The target is a restriction endonuclease from Streptomyces, possibly a single domain of it.

Target sequence: MAEQRPGPGSVEAKDLELIYKHFDGRKHDFETVASAVAARVLRGAGNSYVEGWLTRRSGDGGADFVGRLDIGIGLAGTSLVVLGQAKCVRLDNLVTAEQIARVVARLRRGWIGVYVTTGAYSVPTQTEMIEDQYPIYLVSLGG

Starting minibinder: SKLAILISRAVRLLGMPPEDFVEVLKKMIEALKEKAKEQVSKEEIIFFIAVLIVILRVFERQDPGSSGEEREQFRRFQRELRELVEELIEELQ

All structures and outcomes here were predicted computationally, and none has been tested by experiment.

The first variant, I46T, ranked higher than the starting design and became the working design. Ile46, in the binder's third helix, had packed against the target's His22, whereas threonine only grazed it. A salt bridge from binder Glu43 to target Arg26 also disappeared, so the contacts do not explain the gain.

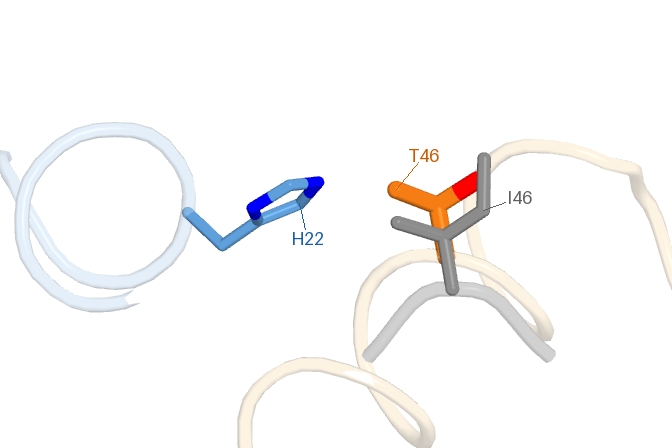
I46T beside target His22, with the old side chain gray, the new one orange and target residues blue. The close-ups each come from a single predicted structure, whose polar contacts are dashed; the text follows the consensus of the predictions, so the two can differ.

With L14D, predicted affinity fell sharply, and the change was discarded. Leu14, in the first helix, had rested on the target's Ala36, and with aspartate no reliable binding pose emerged. A charged carboxylate is costly to strip of water, which probably made it a poor partner for this nonpolar spot.

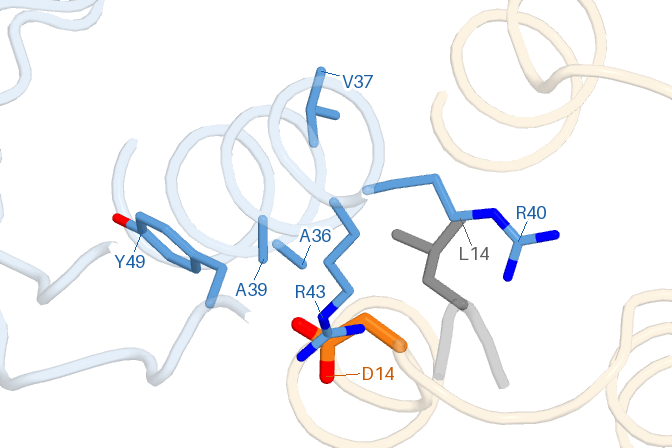
L14D laid onto the earlier pose, with target Ala36, Val37 and Arg40.

P64F left the ranking essentially unchanged and was not kept. The binder's loop residue Pro64 had made no consistent target contact, and phenylalanine merely brushed the target's Arg40, apparently too lightly to matter.

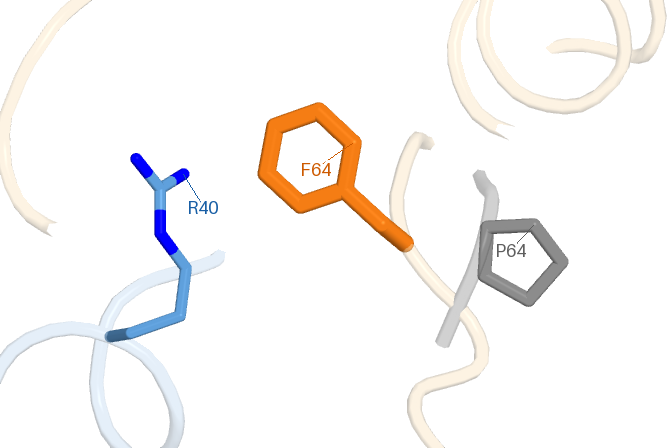
P64F near target Arg40, with the old binder laid onto the new pose.

Predicted affinity held level with G15E, so glycine stayed. Gly15, in the first helix, had just reached the target's Arg43, while glutamate lay near the like charge of the target's Glu51. Any repulsion seemed mild, perhaps because water screens charges at the edge of an interface.

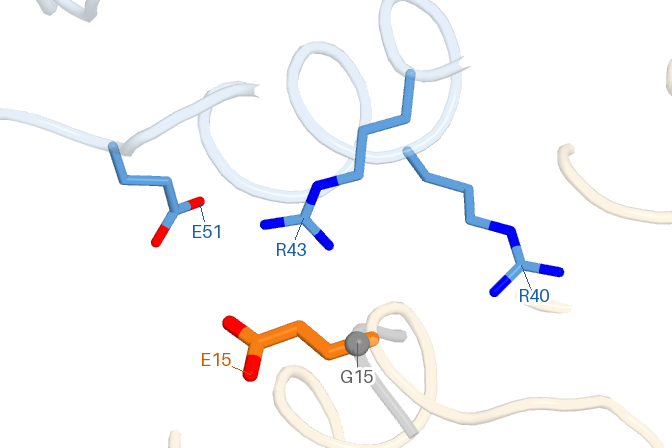
G15E with target Arg40, Arg43 and Glu51.

The pair E44D and V54I ranked about the same as the working design and was set aside. Both sit in the third helix, where neither residue at 44 steadily touched the target. Val54 had packed against the target's Ile19 and Val33; isoleucine also reached Phe23 and Leu141, and binder Gln62 settled against target Arg40. This hydrophobic patch evidently had room for another carbon, without clearly rewarding it.

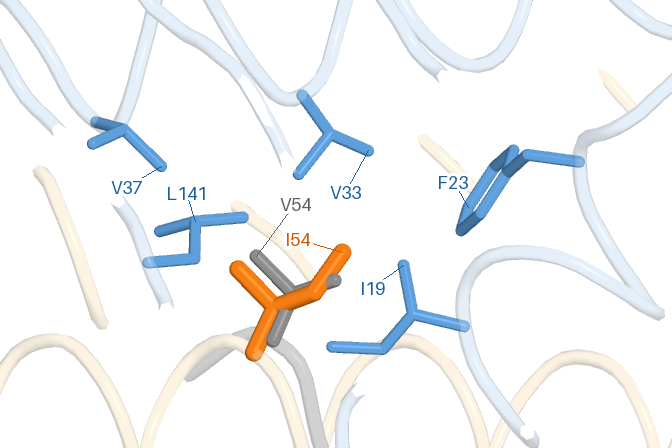
V54I among target Ile19, Phe23, Val33 and Leu141.

Combining T46S with V54Y ranked far lower, and neither was retained. Thr46 had only skimmed the target's His22, while Val54 had sat against Ile19 and Val33; the variant could not be placed with confidence. Crowding by the bulky tyrosine is a plausible cause, though the serine's part cannot be separated.

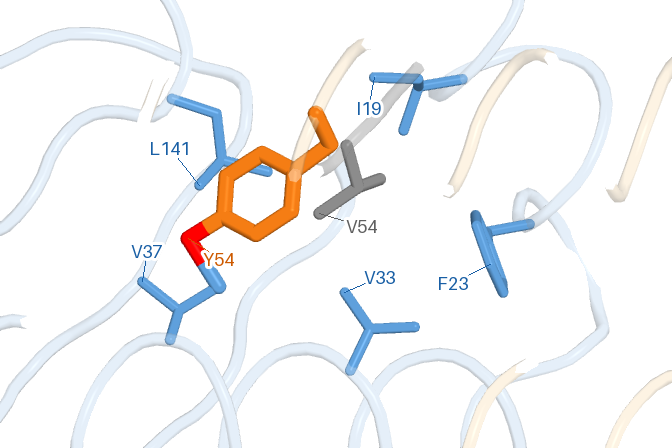
V54Y with target Ile19, Phe23, Val33 and Leu141.

R57E brought a steep fall in predicted affinity and was rejected. Arg57, in the third helix, had lain against the target's Glu12, Asp15 and Leu141, forming a salt bridge with Asp15 and a hydrogen bond to the Leu141 backbone. The variant had no dependable pose. Glutamate would presumably forfeit both bonds and bring negative charge to an already acidic site.

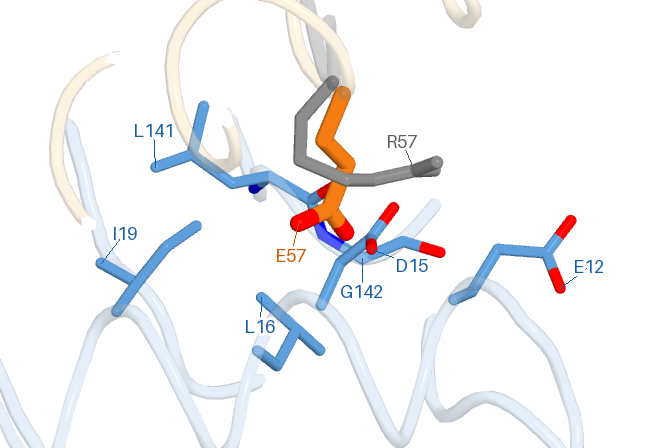
R57E laid onto the earlier pose, with target Glu12, Asp15 and Leu141.

Predicted affinity rose with R61N and D63S, and both entered the working design. Arg61, at the end of the third helix, had hydrogen-bonded to the backbone of the target's Ser140 and leaned on Gly143. Asparagine bonded to the backbones of both Ser140 and Leu141, although binder Val58 lost contact with target Arg40. Loop position 63 had no steady contact before or after. A short amide may suit exposed backbone well, but neither change was tested alone.

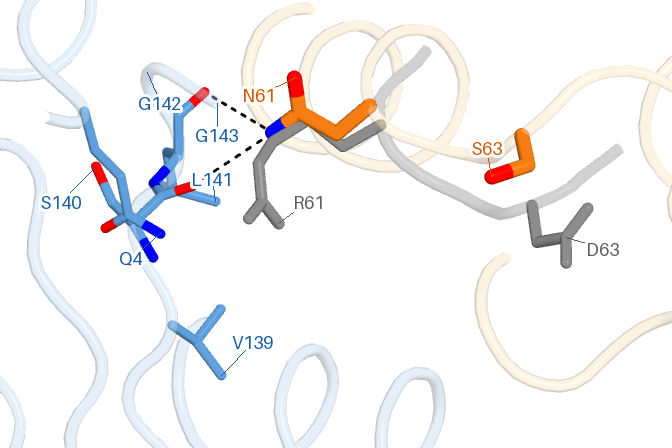
R61N and D63S, with target Ser140, Leu141 and Gly143.

A variant carrying F47L and R57E ranked far lower and was dropped. Phe47, in the third helix, had packed against the target's His22, Phe23, Arg26 and Asp29, and Arg57 had paired with Asp15. No convincing pose remained. Since R57E had done the same alone, this said little about leucine at 47.

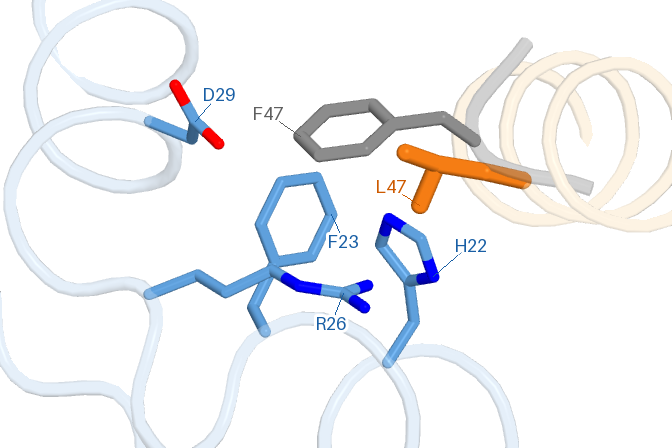
F47L laid onto the earlier pose, with target His22, Phe23, Arg26 and Asp29.

L14V with V51A lowered predicted affinity, so the working design stood. Valine at 14 kept leucine's packing on the target's Ala36 and Val37 but lost the backbone hydrogen bond with Arg40. In the third helix, alanine gave up Val51's faint contact with the target's Phe23 and Val33. Either loss may have mattered, and binder Val58's return to target Arg40 did not compensate.

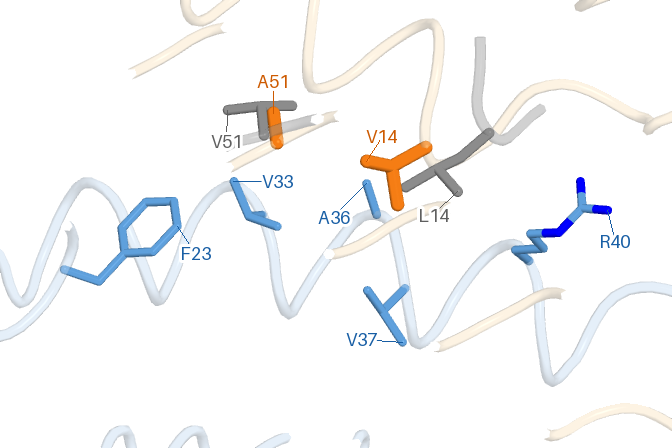
L14V and V51A, with target Phe23, Val33, Ala36, Val37 and Arg40.

For I53R the ranking dropped a long way, and isoleucine was retained. Ile53, in the third helix, had packed against the target's Asp15, Leu18 and Ile19; with arginine, the pose was uncertain. Despite the nearby aspartate, a long, charged side chain seemed a poor replacement against leucine and isoleucine.

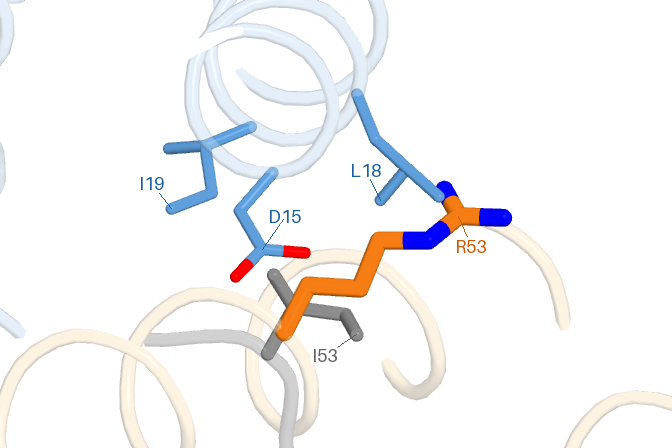
I53R laid onto the earlier pose, with target Asp15, Leu18 and Ile19.

V54S ranked far lower and went no further. Val54 had nestled against the target's Ile19, Val33 and Leu141, and serine yielded no trustworthy pose. A small hydroxyl side chain would probably leave this greasy patch underfilled. Together with the isoleucine and tyrosine variants, this pointed to a medium-sized aliphatic residue here.

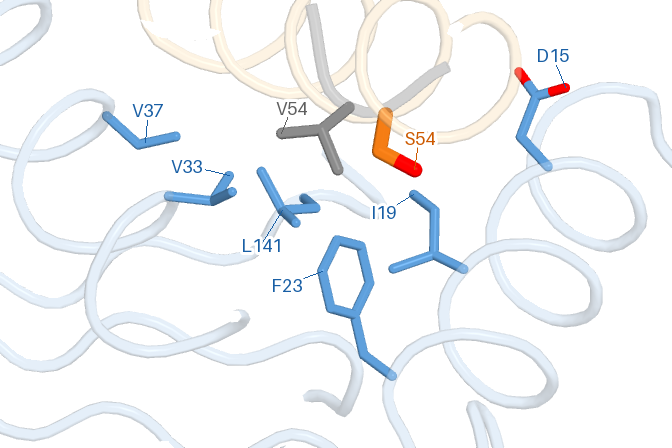
V54S laid onto the earlier pose, with target Ile19, Val33 and Leu141.

When A50V was paired with R57E, predicted affinity fell heavily, and both were discarded. Ala50, in the third helix, had touched the target's His22 and Phe23, but the variant lacked a credible pose. Reversing Arg57's charge beside the target's Asp15 was enough to account for that, leaving valine's effect unknown.

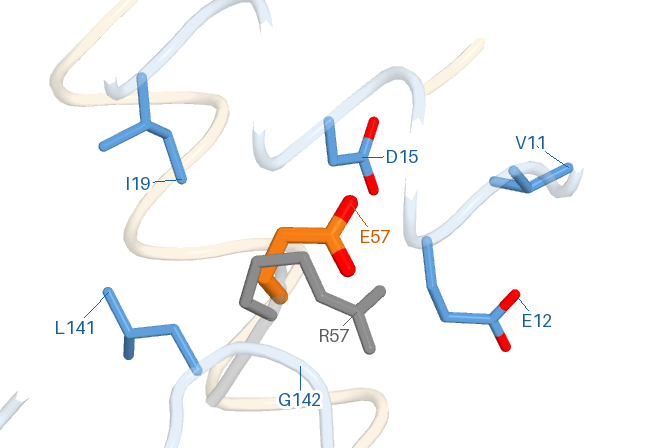
R57E laid onto the earlier pose, with target Glu12, Asp15 and Leu141.

A50M made no appreciable difference to the ranking and was not adopted. Methionine preserved alanine's contacts with the target's His22 and Phe23 and extended to Leu18. The site apparently accommodated a longer, flexible side chain, but more contact did not mean a better design.

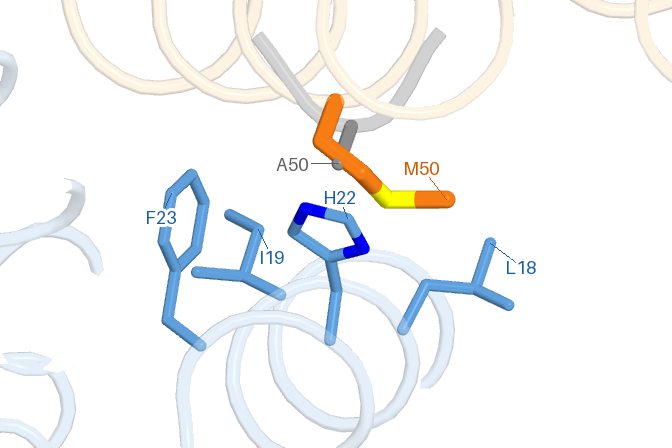
A50M with target Leu18, His22 and Phe23.

Under L14F, predicted affinity stayed about where it was, and leucine remained. Phenylalanine traded packing on the target's Ala36 and Val37 for packing on Arg40, and kept the backbone hydrogen bond with that arginine. The bond had been absent from the lower-ranked valine variant, suggesting that a large hydrophobic residue helps hold the binder's backbone in place here.

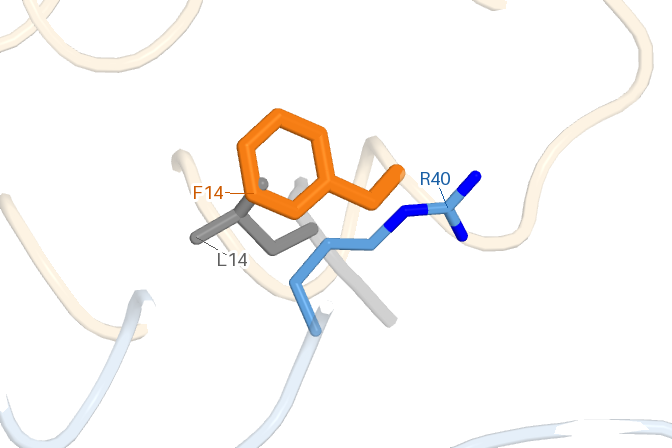
L14F beside target Arg40, with the old binder laid onto the new pose.

F47T raised predicted affinity and was carried into the working design. Phe47 had spread across the target's His22, Phe23, Arg26 and Asp29, whereas threonine formed a hydrogen bond with His22. Elsewhere, binder Glu43 came to rest on target Arg26, and binder Gln62 hydrogen-bonded to target Arg40. This largely polar patch may suit a small hydroxyl better than an aromatic ring.

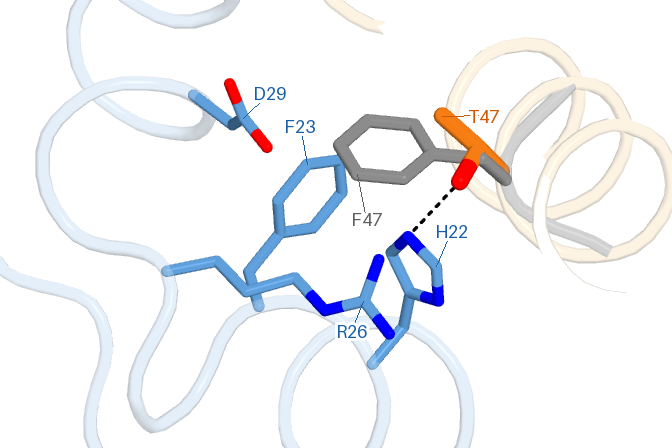
F47T with target His22, Phe23, Arg26 and Asp29.

Together, F59A and Q62N ranked lower and were left behind. Phe59, in the third helix, had packed on the target's Arg40, to which Gln62 in the following loop had hydrogen-bonded. Alanine made no lasting contact, and asparagine only brushed the target's Val41. Binder Ile7, Leu14 and Glu43 also lost contact with target Asp29, Val37 and Arg26, respectively. Both shorter side chains probably fell short of Arg40, though their separate costs are unknown.

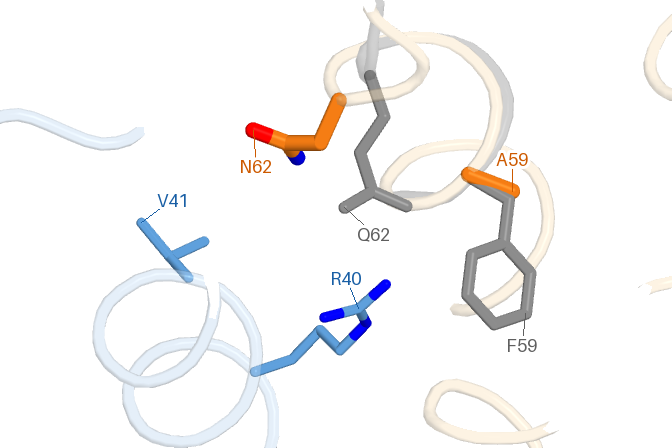
Q62N and F59A, with target Arg40 and Val41.

Predicted affinity was much lower with I53R and I89A, and neither was kept. Position 89, in the fourth helix, had no steady target contact either way. Arg53 formed a salt bridge with the target's Asp15 but lost isoleucine's packing on Leu18 and Ile19. The pose shifted, rearranging the contacts of the binder's first helix. Given the result for I53R alone, the salt bridge seemed a poor trade for hydrophobic packing.

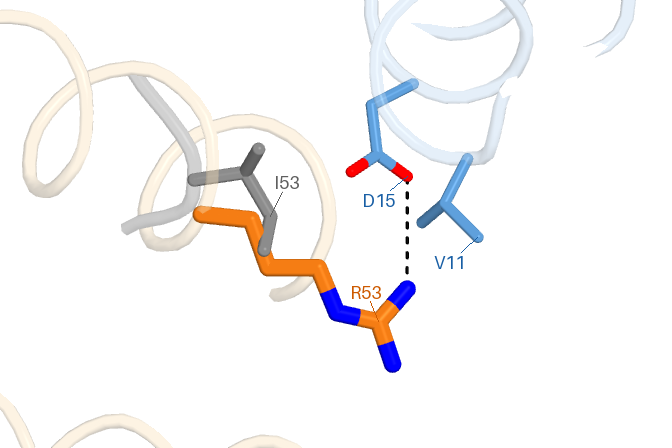
I53R near target Val11 and Asp15, with the old binder laid onto the new pose.

V51G combined with R82K ranked far lower, leaving the working design as it was. Val51 had lightly touched the target's Phe23 and Val33, and Arg82, in the fourth helix, had formed a salt bridge with Asp15. No pose was well supported. Glycine may have destabilized the third helix, or lysine may have paired less well with the aspartate; the variant cannot distinguish these.

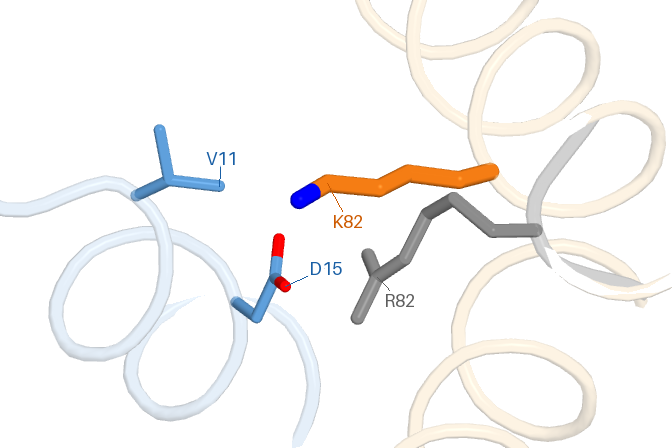
R82K with target Val11 and Asp15.

The best design overall carried I46T, F47T, R61N and D63S. It ranked far higher than the start, and its interface was predicted with confidence.

Final sequence: SKLAILISRAVRLLGMPPEDFVEVLKKMIEALKEKAKEQVSKEEITTFIAVLIVILRVFENQSPGSSGEEREQFRRFQRELRELVEELIEELQ

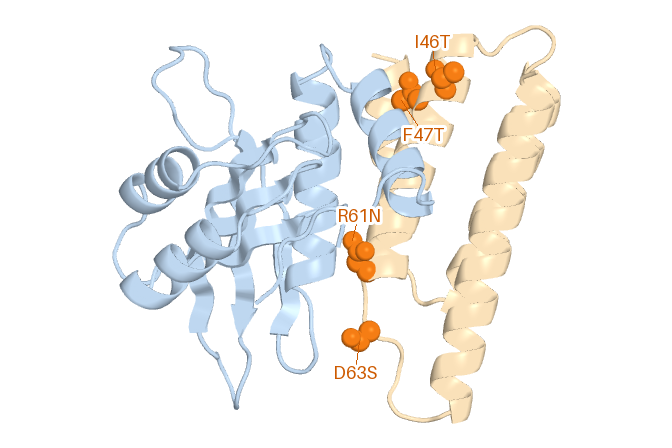
The final complex, with the target pale blue, the binder pale orange and side chains that differ from the start as orange spheres.

Against this target, the predictions favor a hydrophobic center on the binder's third helix: isoleucine at 53 against the target's Leu18 and Ile19, and valine or isoleucine at 54 against Ile19, Val33 and Leu141. They favor leucine or phenylalanine at 14, with its backbone bonded to the target's Arg40, and keeping Phe59 and Gln62 beside that arginine. The target's acidic Asp15 is best met by Arg57, supported in the model by Arg82.

Toward the edges, the predictions favor smaller polar residues: threonine at 46 and 47 near the target's His22, and Asn61, tested only alongside Ser63, against the backbone of the target's Ser140 and Leu141. Extra bulk at 50 or 64 brought no predicted benefit. The substitutions to avoid are acids at 14 or 57, arginine at 53 and serine at 54, with tyrosine at 54 and trimming Val51 also suspect on the evidence of paired changes.